# Design review: a nanobody against a Desulfatibacillum DUF4911 protein

The starting design was a 121-residue nanobody (VHH) directed at a DUF4911 domain-containing protein from Desulfatibacillum. Every structure and outcome here is a computational prediction, untested by experiment.

Target sequence: MECNLHKYRVDPREIHFIRFIMEACDHVAVVSTIDVKSGLISLSVPPDREEEAEEIMNSLGRSMFLDKLEDREQTP

Starting nanobody: QVQLVESGGGLVQAGGSLRLSCAASGRAFSIPAMGWFRQAPGKEREFVAVVNASGDKTDYAHSVKGRFTISRDNAKNTVYLQMNSLKPEDTAVYYCAVLASSYGGSAYFYWGQGTQVTVSS

Residues are numbered sequentially along each chain, not by an antibody scheme.

The nanobody sat against a largely helical face of the target. Its framework residues Phe37 and Phe47 met target Phe17, while Val50, Asn52, Lys57 and Asp59 of CDR2 gathered around target Phe20. Pro32 of CDR1 lay on target Ala24. From CDR3, Leu99 and Phe109 covered target Ile21 and its neighbors, and Ser106 hydrogen-bonded to target Glu55. At the margins, binder Trp111 rested on target Ser63, and binder Glu44 formed a salt bridge with target Arg13, close to the like-charged Asp11.

Each candidate was made from the best design so far and compared with it. All mutations were in the binder.

## 1. N52L+S106Y

Asn52 in CDR2 lay against target Phe20, and Ser106 in CDR3 hydrogen-bonded to target Glu55. What N52L+S106Y produced was weaker predicted binding. The candidate had no reliable pose and was dropped. Either larger side chain could have crowded the interface, but the pairing left the cause open.

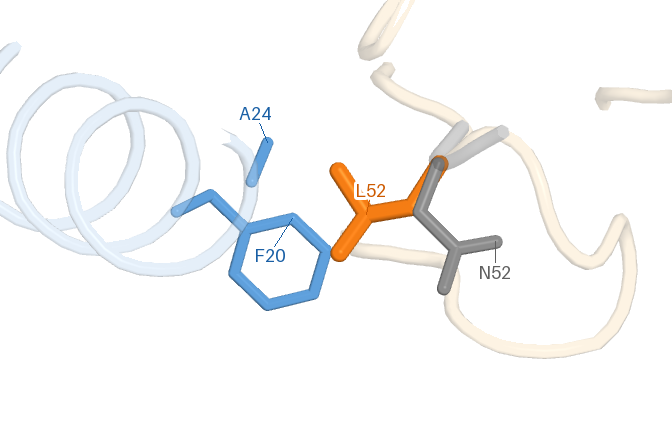
N52L beside target Phe20 and Ala24, with the old side chain in gray, the new one in orange and target residues in blue, as in every close-up. Each close-up shows one of several predicted models, with close polar atoms joined by dashes; a bond that most other predictions lack is treated as absent in the text.

## 2. A107I

Ala107 in CDR3 only grazed target Ile56. A107I gave a better binder in the prediction and was carried forward. Ile107 now packed against Ile56, and binder Pro32 gained contact with target Cys25. The longer hydrophobic side chain probably filled space that alanine had left empty.

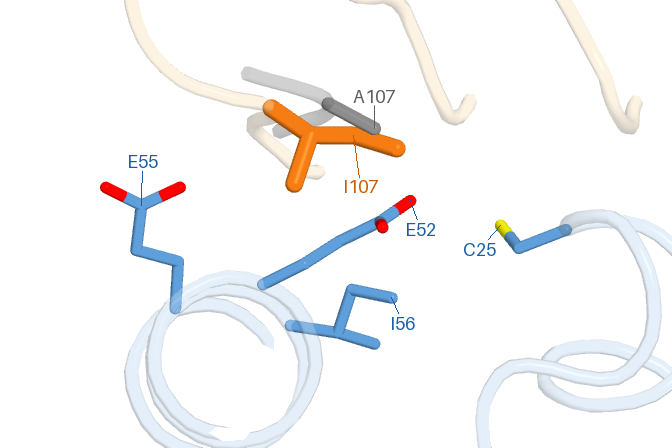
A107I among target Cys25, Glu52, Glu55 and Ile56.

## 3. K57Y

Lys57 in CDR2 rested on target Phe20. The prediction marked K57Y as strongly affinity-reducing, and it was discarded. No convincing pose emerged. Lysine can lay its flexible hydrocarbon stem along an aromatic ring, a fit that tyrosine may have been unable to copy.

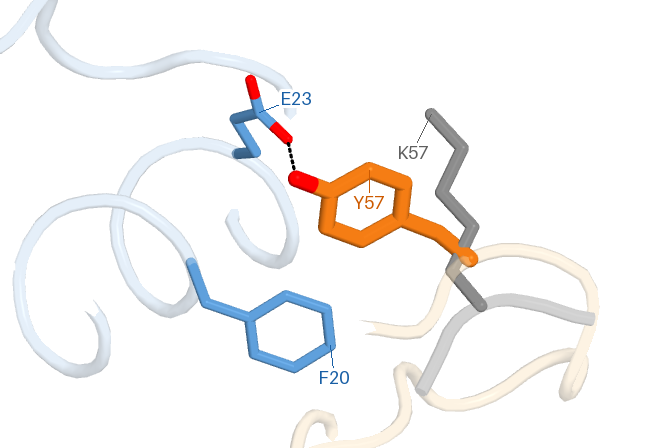
K57Y near target Phe20 and Glu23.

## 4. P32V+Y108S

Pro32 in CDR1 contacted target Ala24 and Cys25, while Tyr108 in CDR3 brushed target Ser59 and Arg62. For P32V+Y108S, predicted binding was greatly weakened, and neither mutation was kept.

Val32 retained both contacts, Ser108 hydrogen-bonded to Ser59, and binder Ile107 reached target Glu52. These contacts did not explain the loss. Removing proline may have loosened CDR1, though the two mutations could not be separated.

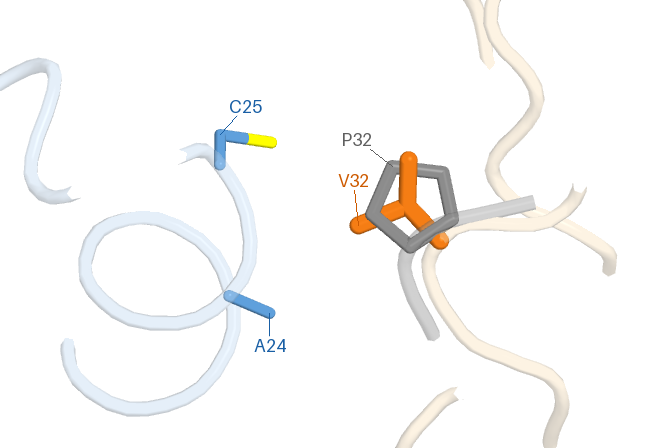
P32V next to target Ala24 and Cys25.

## 5. L99I

Leu99 in CDR3 packed against target Ile21. The L99I variant was predicted to engage the target less strongly than the best design so far, so leucine stayed. Ile99 still met Ile21. Isoleucine branches closer to the backbone, which suggested a difference in fit despite the similar chemistry.

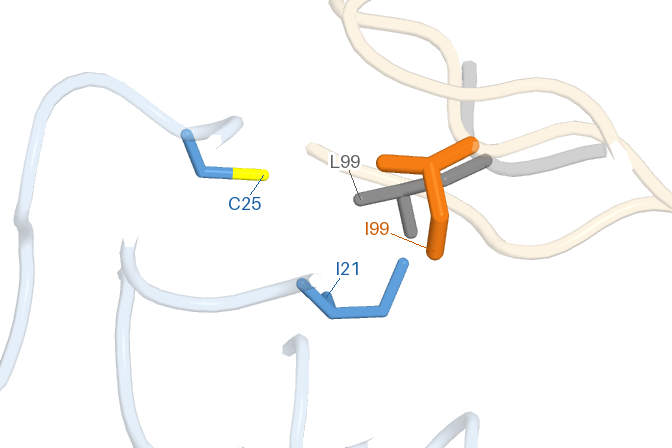
L99I with target Ile21 and Cys25.

## 6. Y108F

Tyr108 in CDR3 had only glancing contact with target Ser59 and Arg62. Y108F produced essentially unaltered predicted binding and was not adopted. Phe108 settled more closely against both residues. Apparently neither the tyrosine hydroxyl nor closer ring packing mattered much here.

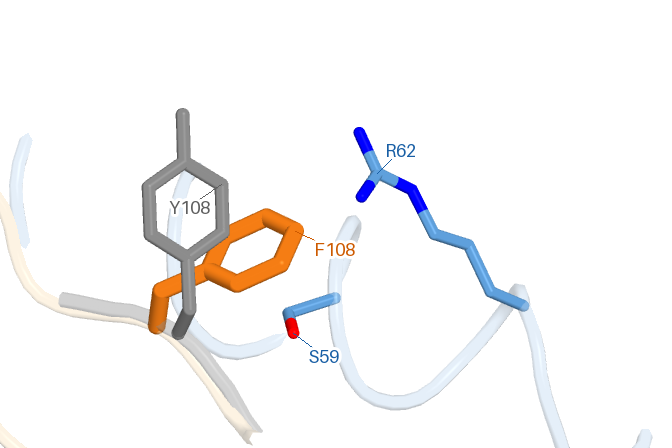
Y108F beside target Ser59 and Arg62.

## 7. Y108K

The same Tyr108, still skimming target Ser59 and Arg62, was changed to lysine. The result was a better predicted binder, and Y108K joined A107I in the best design so far.

Lys108 made only faint contact with Ser59, so direct contacts did not account for the gain. A positive charge may have suited this acidic target at longer range, but no salt bridge appeared.

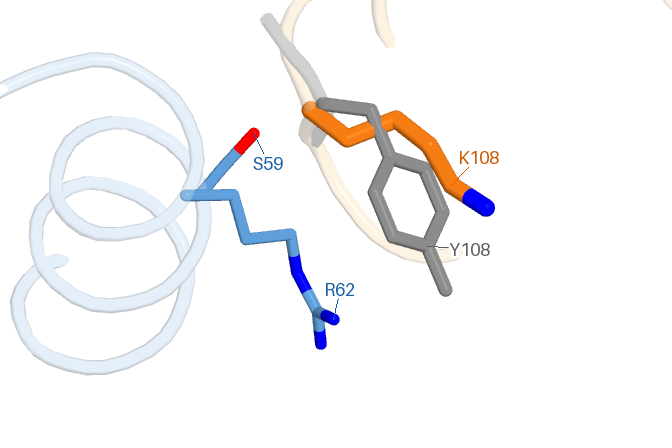
Y108K beside target Ser59 and Arg62.

## 8. V50E

Val50 in CDR2 sat against target Phe17 and Phe20. V50E was computed to be severely affinity-reducing and was rejected. The complex could not be modelled with confidence. Burying a carboxylate against two aromatic rings would strip away its water without offering a charged partner, a likely reason for the loss.

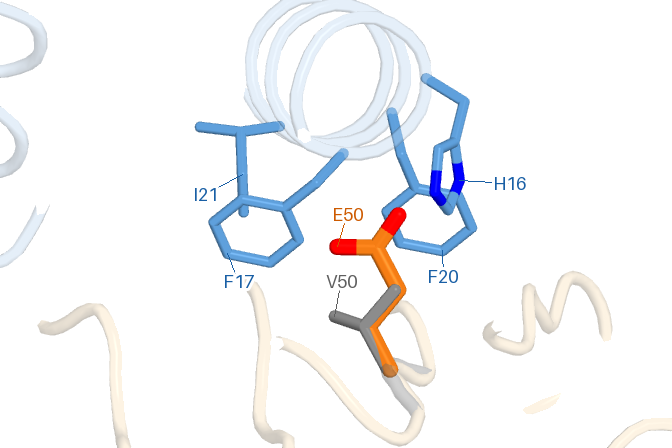
V50E laid onto the earlier design's pose, among target His16, Phe17, Phe20 and Ile21.

## 9. S106Y

By this stage Ser106 in CDR3 made only light contact with target Glu55. With S106Y alone, predicted binding weakened, and serine was retained. Tyr106 did lie against Glu55, but a ring offers little to a carboxylate and may have hindered its hydration. This mutation could therefore have contributed to the loss in candidate 1.

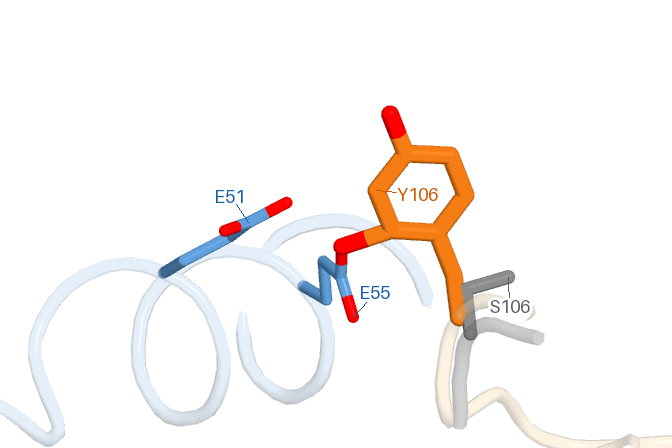
S106Y near target Glu51 and Glu55.

## 10. P32V+L99M

Pro32 in CDR1 lay on target Cys25, and Leu99 in CDR3 on target Ile21. The P32V+L99M variant was expected to bind far less strongly than the best design so far and was set aside.

Val32 touched target Ala24 instead of Cys25. Met99 kept Ile21, but binder Phe109 lost its contact with that residue. One or both mutations seemed to have disturbed the shared hydrophobic packing.

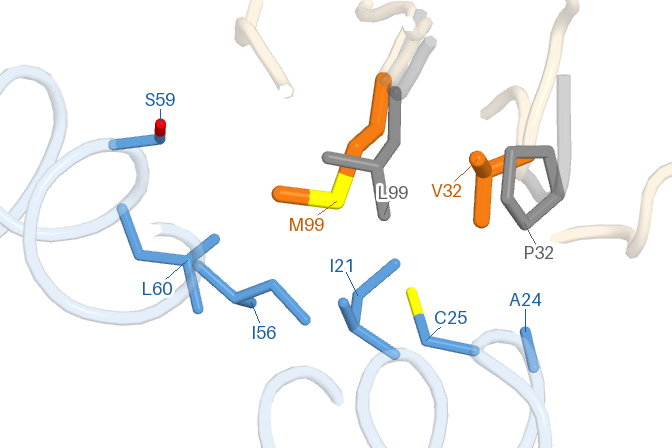
P32V+L99M with target Ile21, Ala24, Cys25, Ile56, Ser59 and Leu60.

## 11. K57P

Lys57 in CDR2 still rested on target Phe20. What K57P produced was much weaker predicted binding, with no dependable pose, and it was dropped. Proline lacks lysine's reach and may have distorted the backbone. Like tyrosine, it also removed a positive charge, so shape and charge both remained possible explanations.

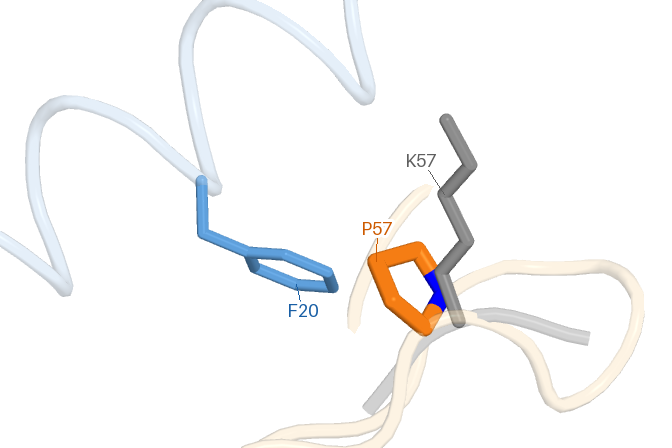
K57P next to target Phe20.

## 12. P32I+F109Y

Pro32 in CDR1 contacted target Cys25. Phe109 in CDR3 packed against target Phe17, Ile21 and Leu60, with a backbone hydrogen bond to target Ser59. P32I+F109Y made a far worse binder in the prediction and went no further.

Its placement on the target was uncertain. A hydroxyl could have been unwelcome in the nonpolar pocket, but the loss of proline was an equally plausible cause.

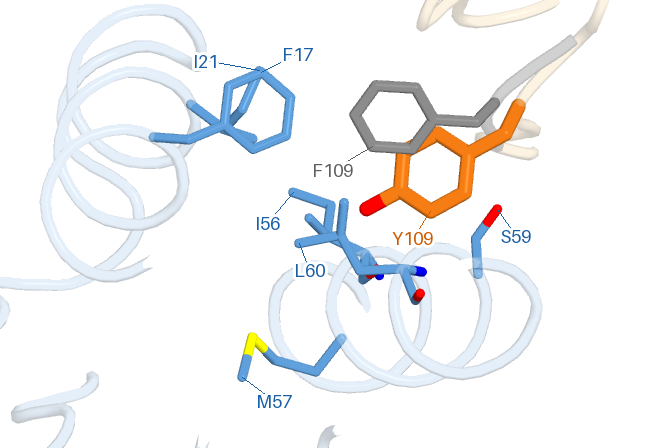
F109Y laid onto the earlier design's pose, among target Phe17, Ile21, Ile56, Met57, Ser59 and Leu60.

## 13. P32R

Pro32 in CDR1, lying against target Cys25, was replaced on its own. The prediction classed P32R as strongly affinity-reducing, and proline stayed.

Arg32 kept the Cys25 contact and even added a salt bridge to target Glu52. Every candidate lacking Pro32 had fared badly, which suggested that its compact ring or its restraint on the loop was worth more than the new ion pair.

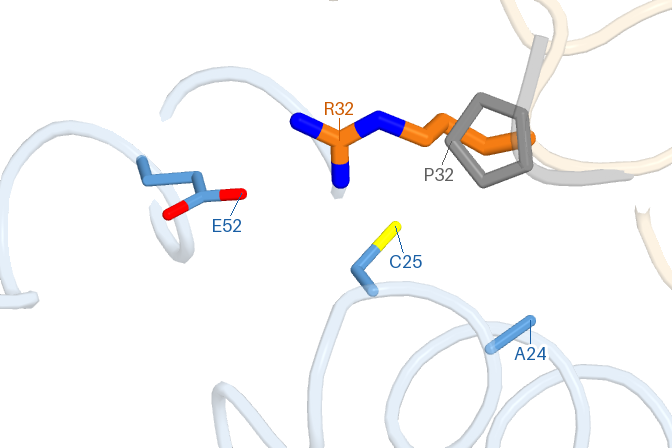
P32R with target Ala24, Cys25 and Glu52.

## 14. L99I

Leu99 in CDR3, still on target Ile21, was changed to isoleucine in the design that now carried Lys108. Predicted binding was weakened relative to the best design so far, and the mutation was again left out.

Ile99 reached target Ile21, Cys25 and Ile56. Binder Ile107 also met Cys25, and binder Trp111 hydrogen-bonded to target Ser63. The added contacts did not explain the outcome; leucine's shape presumably suited the site or the loop better.

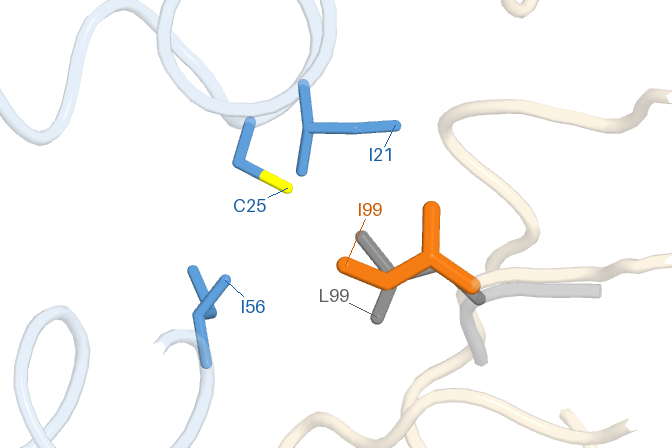
L99I among target Ile21, Cys25 and Ile56.

## 15. F29S+S101R

Neither Phe29 in CDR1 nor Ser101 in CDR3 had a lasting contact with the target. The F29S+S101R variant was predicted to engage it more strongly than the best design so far, and both mutations were carried forward.

Ser29 still made no stable contact, while Arg101 formed a salt bridge with target Glu52. That ion pair was a plausible source of the gain, although this candidate could not divide the credit between the mutations.

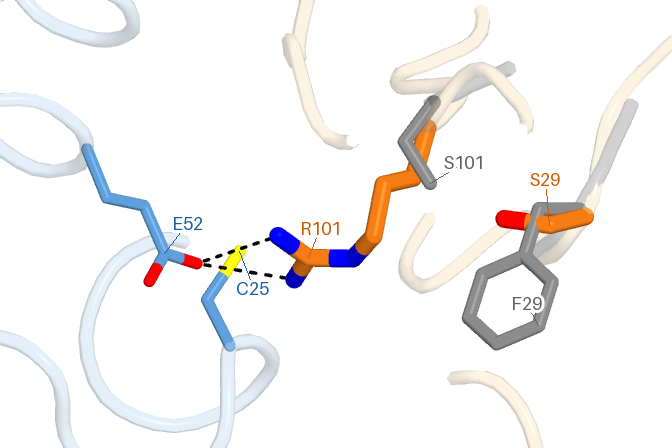
F29S+S101R, shown with target Cys25 and Glu52.

## 16. P32D+L99E

Pro32 in CDR1 and Leu99 in CDR3 contacted target Cys25 and Ile21, respectively. P32D+L99E produced far weaker predicted binding and was rejected. No credible pose was found. Two carboxylates probably sat poorly on a nonpolar patch of an acidic target, though their separate effects were unknown.

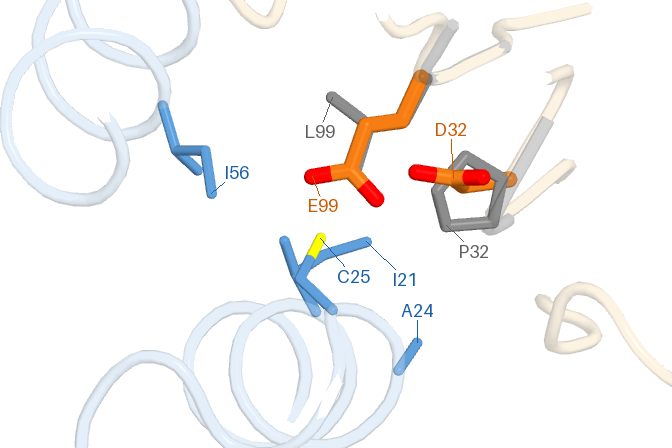
P32D+L99E laid onto the earlier design's pose, near target Ile21, Ala24, Cys25 and Ile56.

## 17. F109H

Phe109 in CDR3 packed against target Phe17, Ile21, Ser59 and Leu60, and its backbone hydrogen-bonded to Ser59. F109H gave a much worse predicted binder and was not kept.

His109 preserved the hydrogen bond and the contacts with Phe17 and Leu60, but no longer packed against Ile21 or Ser59. New contacts from binder Pro32 to target Ala24 and binder Leu99 to target Cys25 did not compensate. The smaller, more polar ring probably filled the pocket poorly.

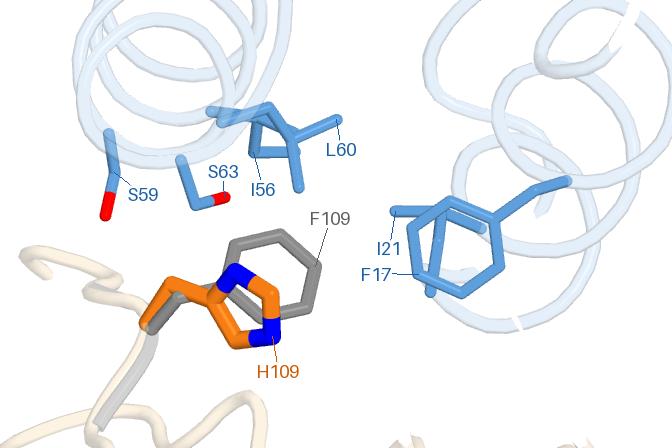
F109H among target Phe17, Ile21, Ile56, Ser59, Leu60 and Ser63.

## 18. R101M

Arg101 in CDR3 formed a salt bridge with target Glu52. R101M was computed to be affinity-reducing, so arginine remained. Met101, long but uncharged, hardly reached Glu52. This supported a real contribution from the salt bridge in candidate 15, while leaving the effect of F29S unresolved.

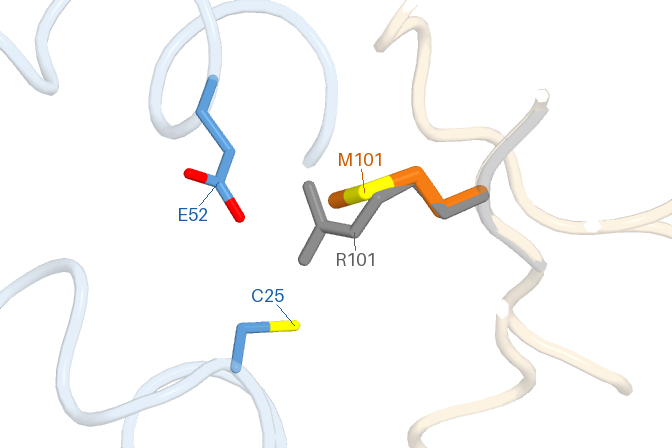
R101M near target Cys25 and Glu52.

## The final design and what the target wants

The best design overall was candidate 15, carrying F29S+S101R+A107I+Y108K. It had a confidently modelled interface and was predicted to bind far better than the starting design.

Final nanobody: QVQLVESGGGLVQAGGSLRLSCAASGRASSIPAMGWFRQAPGKEREFVAVVNASGDKTDYAHSVKGRFTISRDNAKNTVYLQMNSLKPEDTAVYYCAVLARSYGGSIKFYWGQGTQVTVSS

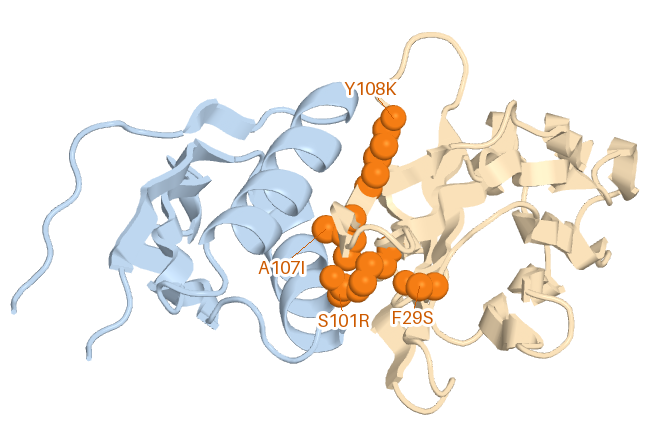
The whole final complex, with the target in pale blue, the binder in pale orange and the side chains that differ from the start as orange spheres.

The predictions favored close nonpolar packing over target Phe17, Phe20, Ile21, Ile56 and Leu60. In the binder, that meant phenylalanine at 109, leucine at 99, valine at 50 and isoleucine in place of alanine at 107. They also favored keeping Pro32 against target Cys25 and Lys57 along target Phe20. Binder Phe37, Phe47, Asp59 and Trp111 formed part of the interface, as did the Glu44 salt bridge, but none was varied.

Around this core, the predictions favored arginine at binder position 101 to pair with target Glu52, lysine at 108 for reasons the contacts left unclear, and serine over tyrosine at 106. They disfavored acidic residues on the hydrophobic patch, a more polar ring at 109, altered branching at 99 and every tested replacement of Pro32 or Lys57. Extra contacts alone were a poor guide: the predicted gains came from changing residues that had made little or no contact, while leaving the established packing intact.